# Mutating an antibody Fv against a PqqD family protein

The target is a PqqD family protein from Actinomycetes: MTPDSVPVPRLDVRFRNIRGQVLIARGEDALELTEAAAFVFRRIDGTRTVRRIGEELAAEYGIGADEAVTDAGDVLTHLAEAGFIGVEAPSS

The starting Fv, with its heavy (H:) and light (L:) chains each numbered sequentially: VH: QVQLVQSGAEVKKPGASVKVSCKASGYTFTNYIIHWVRQAPGQGLEWMGRIDAGNGETKYAPRLQDRVTMTRDTSTSTVYMELSSLRSEDTAVYYCARERLALHQIEYWGQGTTVTVSS VL: DVVMTQSPLSLPVTLGQPASISCKSSQSLQDKFGFNYLNWFQQRPGQSPRRLIYEASNRASGVPDRFSGSGSGTDFTLKISRVEAEDVGVYYCMQDFELPYTFGQGTRLEIK

The predicted pose of the binder on its target:
């Protein structure tokens, strides 16, 4: 994903937060997220870009914006490749 | 900018203990995991353990678990690694290293602390 | 513990020529989603290690594109397409698939 990519939520993904441990599941596949990765996941709404999600991550966790956009992008790419989220096709 | 600044070089006798500090700046200390890795002269890298700066939970390499203790002080944004019952083979450069925020990957390294154990 | 084996341990290279370093693990580093938990670090003389590659093939920020990683499962490769003088140092692979994390023995790259 690039900073201009727009991740899209999937309706068949379940989210659980049990005593600070965050799991997402789709069918029989499950993935544990760090707290910061869970923050990124919860910002996916089909309209926020990777850049915007990264900037929100930077503000929440007190890190530099460039570092946060890179971290968010890598998390979102992981989630897309594992089949837990979609990516909106580029316009035009 | 992320910085990990370690305490100065130490010279110790066999049987003593050493406590190395790693002071963090440029980020929110309690959100991250810090690892310790050492390197004996002319040799490779050995992972020693990690500490969650937020809750103090530790995991140690099994080979060292009887002798290593990692702690942190949130008021000074500092992690500590203490190694007891020192032997000459503990002579090494000791590094602290921080993970990425959202991924469990070692990314930023301190400058290293030389610990020399000699009789 | 996962044993990480690098070859060669010593790699003299002519400036401007390619270099290739092999890393093999005693068990698969690949999870069920296909992600490989293998990293490459560079340690220049007198310096701390620097992350080059994560997840087998992703370059870290600020790493030149002459560095590339490939491989999966148990067999991994770091390549430098054209070695420069600044590339002198020791290269380590590291697995972060399971604790304790373990490193290869290191490959010393020198300009001959």

All structures and binding changes described here are computed predictions, not laboratory measurements.

## Round 1: L:F33E

L:F33, in CDR-L1, rests against the target's D29, A82 and F84 (target residues carry no prefix). After L:F33E, is the antibody predicted to attach better?

No, it attaches far less well in the model. The glutamate touches E81 and A82, and H:T28 loses a hydrogen bond to the Y61 backbone. A negative charge probably suits neither the nonpolar F84 nor the acids nearby. The starting design remains the template, the best design so far, on which each mutation is made.

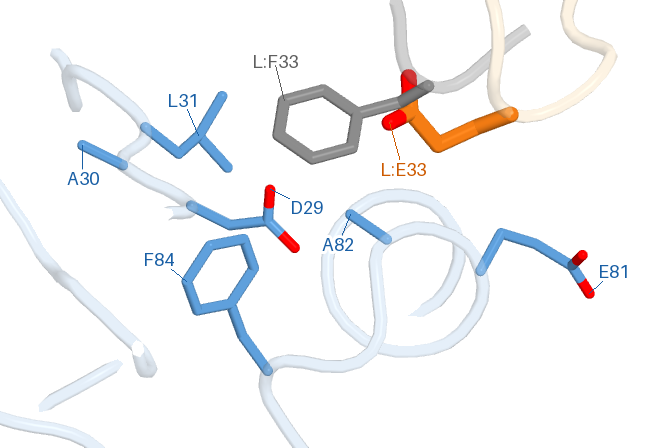
L:F33E near D29, E81, A82 and F84, with the old side chain gray, the new one orange and target residues blue. Throughout, dashed lines are the polar contacts of just the one model drawn; the text goes by what most predictions agree on, which may be fewer bonds.

## Round 2: H:L101Y

H:L101, in CDR-H3, nestles among A36, L57 and Y61. Does H:L101Y improve predicted binding?

No, it is a large regression, and the template keeps its leucine. The variant cannot be placed reliably on the target, so there are no new contacts to interpret. Tyrosine may be too bulky or too polar for this hydrophobic recess.

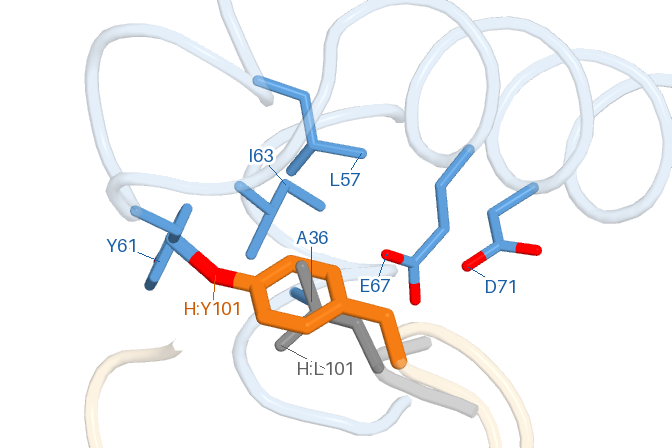
H:L101Y with the target's A36, L57, Y61 and I63.

## Round 3: H:R100N

H:R100, in CDR-H3, forms salt bridges with D71 and D74 and lies against the latter. Is it true that H:R100N is predicted to bind more poorly than the template?

Yes, far more poorly, so arginine stays. No dependable binding arrangement emerges. Short and neutral, asparagine presumably cannot replace a positive charge that reaches two aspartates on the target's helix.

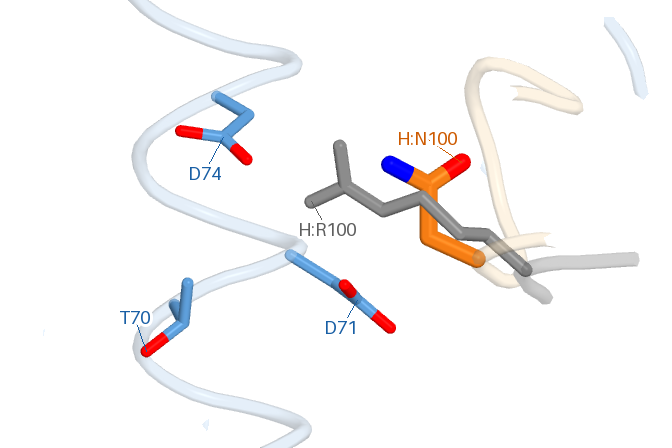
H:R100N with the target's T70, D71 and D74.

## Round 4: H:L101V

H:L101V shortens the leucine that touches A36, L57 and Y61. Gain, loss or no change in modelled binding?

Essentially no change, and the template stays. Valine keeps A36 and Y61, gives up L57, and meets I63 and D71. The site seems to accept a smaller aliphatic side chain much more readily than a tyrosine ring.

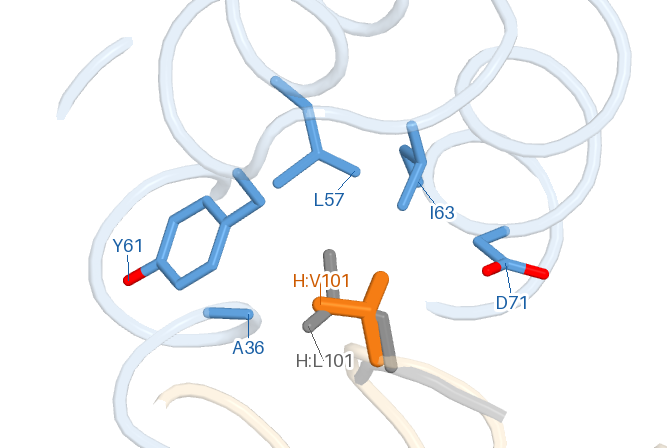
H:L101V among A36, L57, Y61, I63 and D71.

## Round 5: H:A102S

H:A102, in CDR-H3, touches A36 and A37 while its backbone hydrogen-bonds to T34. With H:A102S, is the antibody expected to attach better than before?

Yes, it is predicted to attach better, and H:A102S joins the template. Serine preserves those contacts and adds hydrogen bonds to D71 through both side chain and backbone. The likely advantage is a hydroxyl small enough to fit yet able to engage the carboxylate.

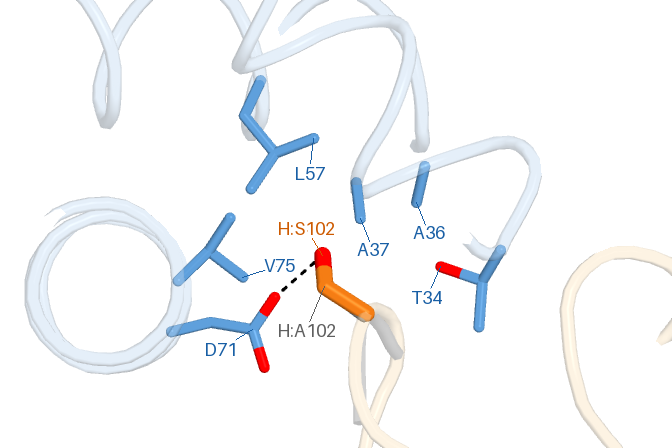
H:A102S beside T34, A36, A37 and D71.

## Round 6: H:Y32H

H:Y32, in CDR-H1, leans on I63 in a target loop. Does the H:Y32H variant represent an improvement in computed binding?

Yes, an improvement, and it is carried forward. Histidine only grazes I63, but H:T28 gains a backbone-to-backbone hydrogen bond with G62, and H:Y108 comes against E67. The histidine's own contact does not explain the result; perhaps the smaller ring lets nearby residues settle closer.

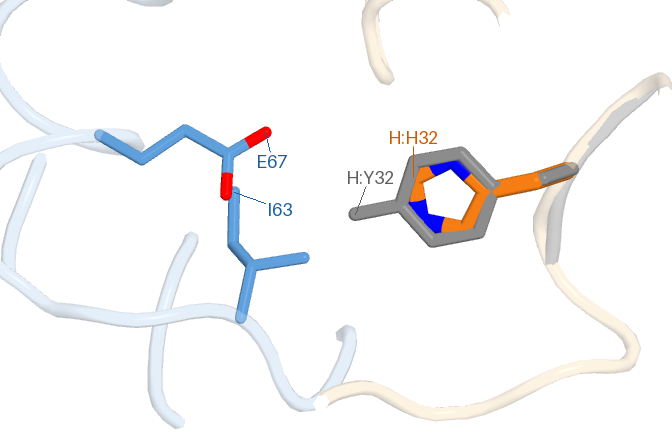
H:Y32H with the target's I63 and E67.

## Round 7: H:L103F

H:L103, in CDR-H3, contacts V75. Is it true that H:L103F weakens predicted binding relative to the template?

No, the variant is predicted to bind more strongly, and it becomes the template. Phenylalanine retains V75 and also reaches D74 and H78. Its broad ring probably covers helix surface that leucine leaves open.

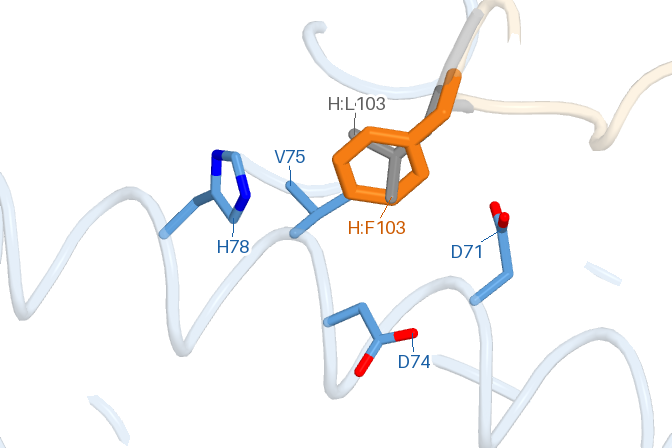
H:L103F alongside D74, V75 and H78.

## Round 8: L:K32N

L:K32, in CDR-L1, forms a salt bridge with D29 in the starting design but only brushes D29 and A30 in the present template. Does L:K32N bring a predicted gain, a loss or no change?

No real change, so lysine is kept. Asparagine makes no lasting contact with the target. The lysine apparently contributes little by this stage, leaving little to lose.

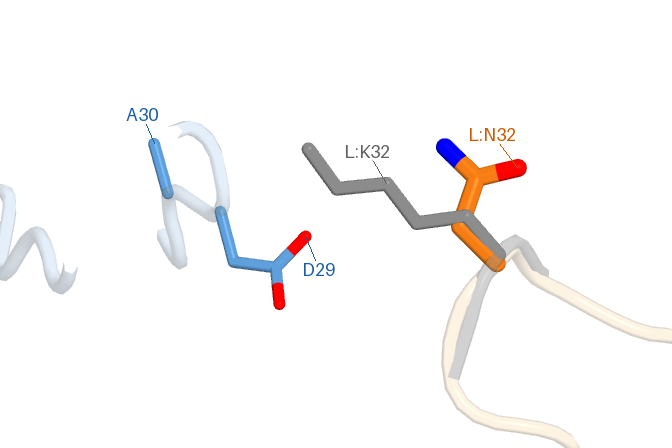
L:K32N with the target's D29 and A30.

## Round 9: H:L101V

H:L101 now touches I63 as well as A36, L57 and Y61. In this updated template, does H:L101V make the modelled antibody attach better?

No, about as before, and leucine stays. Valine contacts A36, Y61, I63 and D71, while H:S102 regains a contact with A36 that it lost in round 7. These additions may offset the loss of L57.

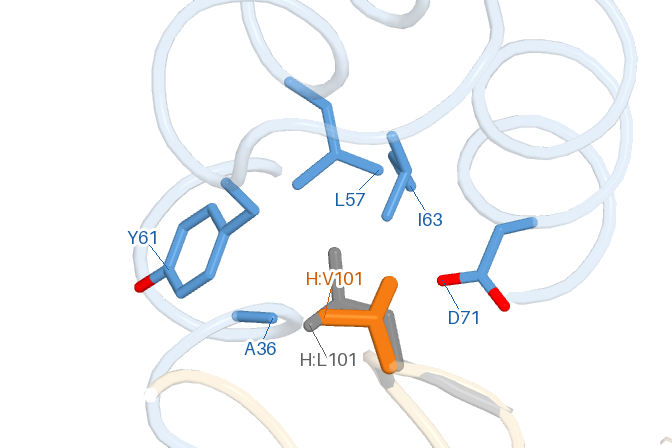
H:L101V in the updated template, with A36, L57, Y61, I63 and D71.

## Round 10: L:F35R

L:F35, in CDR-L1, lies across the helical residues H78, E81 and A82. Is L:F35R an improvement in predicted binding?

No, it is neither better nor worse, and the template is unchanged. Arginine rests on H78 and hydrogen-bonds to its side chain and backbone, with no salt bridge to E81. The polar bonds plausibly make up for the ring's wider coverage.

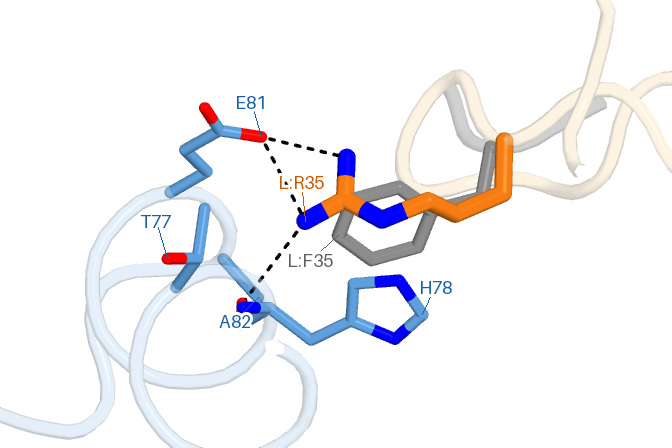
L:F35R near T77, H78, E81 and A82.

## Round 11: H:E107M

H:E107, in CDR-H3, sits near the like charges of E67 and D71 in the starting design, but has no consistent target contact in the template. Is it true that H:E107M lowers computed affinity?

No, predicted binding is comparable, and glutamate remains. Methionine only skims E67. Removing an acid near an acidic surface can help in principle, but this position seems too peripheral for it to matter.

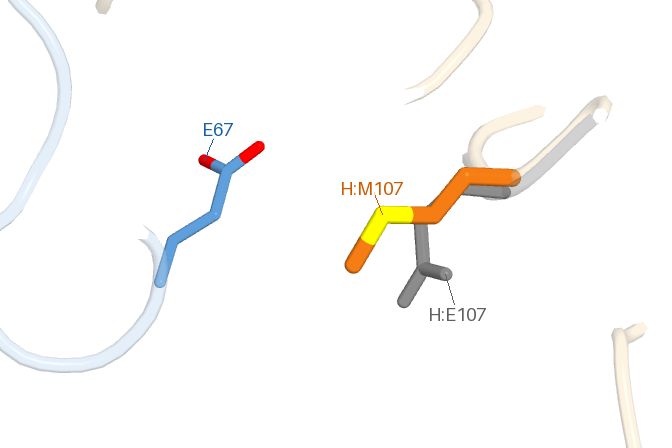
H:E107M with the target's E67.

## Round 12: H:R100Y

H:R100Y puts an aromatic ring in place of the arginine paired with D71 and D74. Gain, loss or no change in predicted binding?

A large loss, so the template keeps arginine. The model finds no trustworthy placement for this variant. Since small asparagine and large tyrosine both fare badly, the missing positive charge is the likeliest shared cause.

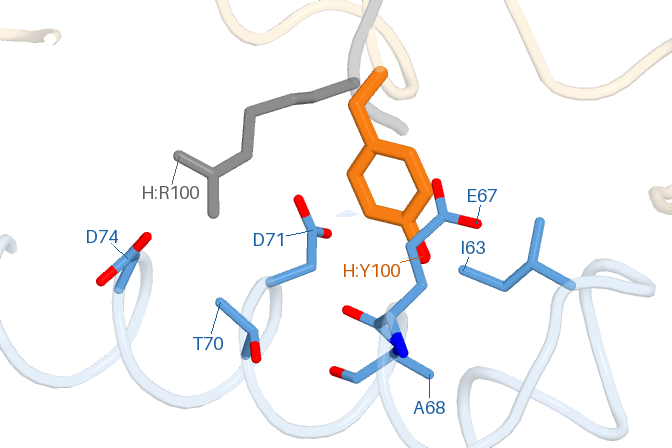
H:R100Y laid onto the earlier design's pose, with E67, T70, D71 and D74.

## Round 13: H:F103S

H:F103 spans D74, V75 and H78. After H:F103S, is the antibody predicted to hold the target better?

No, far less well, and phenylalanine stays. Serine loses those helix contacts and makes only glancing contact with T34. With leucine ranking between serine and phenylalanine, this position appears to reward a large hydrophobic surface.

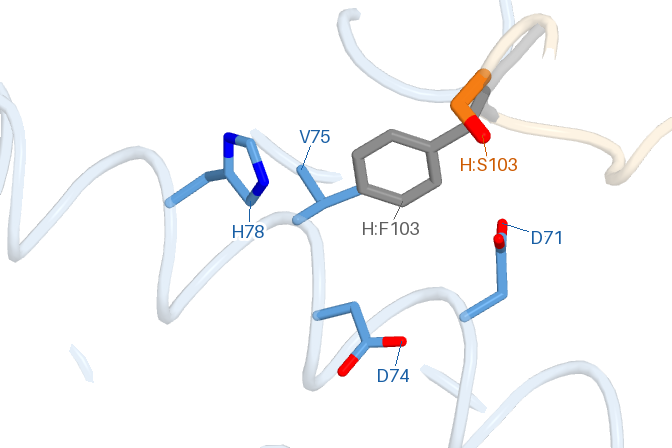
H:F103S with the target's D71, D74, V75 and H78.

## Round 14: H:S102F

H:S102 touches A37, bonds through its backbone to T34 and D71, and offers D71 its hydroxyl. Does H:S102F improve modelled binding?

No, it is a severe regression, and serine is retained. The ring contacts A36, A37, V40, L57, D71 and V75, but the hydrogen bonds disappear and H:L101 loses I63. Both alanine and serine allow the backbone bond to T34, so bulk probably displaces the loop, at a cost the extra packing cannot repay.

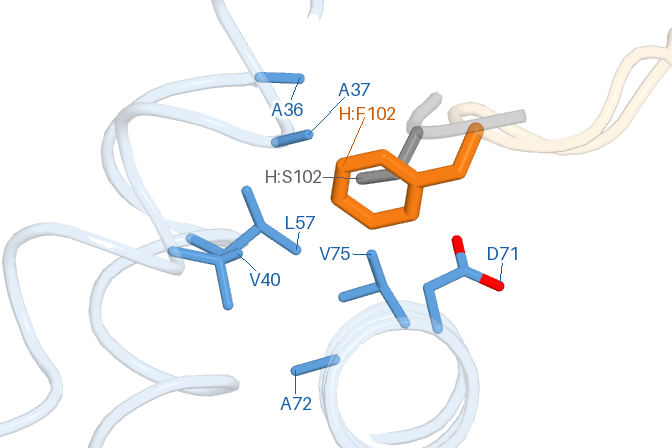
H:S102F among A36, A37, V40, L57, D71 and V75.

## Round 15: L:F33L

L:F33 now lies against the target's D29, L31, A82 and F84. Is it true that L:F33L is expected to bind more poorly than the template?

No, computed binding is comparable, and the template stands. Leucine keeps all those partners except A82; elsewhere, H:S102 regains A36 and L:E55 no longer packs against H78. Given the result with glutamate, hydrophobic character seems to matter here more than aromaticity.

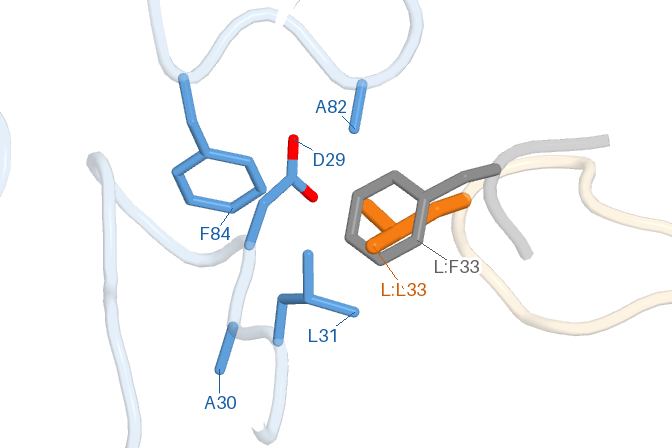
L:F33L beside the target's D29, L31, A82 and F84.

## Which design comes out best?

The best design carries H:A102S, H:Y32H and H:L103F. It is predicted to bind far better than the starting Fv, with a confidently modelled interface.

Its sequence is: VH: QVQLVQSGAEVKKPGASVKVSCKASGYTFTNHIIHWVRQAPGQGLEWMGRIDAGNGETKYAPRLQDRVTMTRDTSTSTVYMELSSLRSEDTAVYYCARERLSFHQIEYWGQGTTVTVSS VL: DVVMTQSPLSLPVTLGQPASISCKSSQSLQDKFGFNYLNWFQQRPGQSPRRLIYEASNRASGVPDRFSGSGSGTDFTLKISRVEAEDVGVYYCMQDFELPYTFGQGTRLEIK

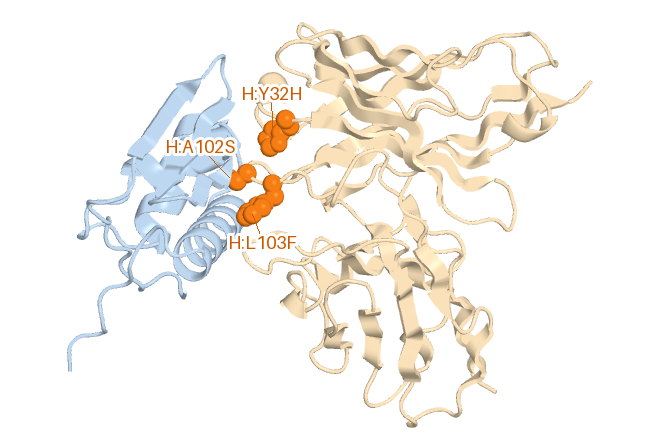
The final complex, with the target pale blue, the antibody pale orange and the side chains changed by H:Y32H, H:A102S and H:L103F as orange spheres.

## What does this target want from a binder?

The predictions favor a CDR-H3 that matches the target's mix of acidic and hydrophobic helix surface. That means arginine at H:100 for D71 and D74, and an aliphatic residue, leucine or valine, at H:101 against A36 and Y61. H:102 does best with a small hydrogen-bond donor, serine, facing D71, and H:103 with a broad hydrophobic ring over D74, V75 and H78.

Around that core, they favor a hydrophobic residue at L:33 against the target's L31 and F84, and histidine over tyrosine at H:32, possibly for indirect reasons. L:32, L:35 and H:107 each tolerate the one replacement tried. The final model also pairs H:R98 with E67, L:Y54 with D74 and L:E55 with H78, though no mutation tests these.

The changes to avoid, by these predictions, are removing the charge at H:100, placing aromatic bulk at H:101 or H:102, shrinking H:103 to a small polar residue, and putting an acid at L:33.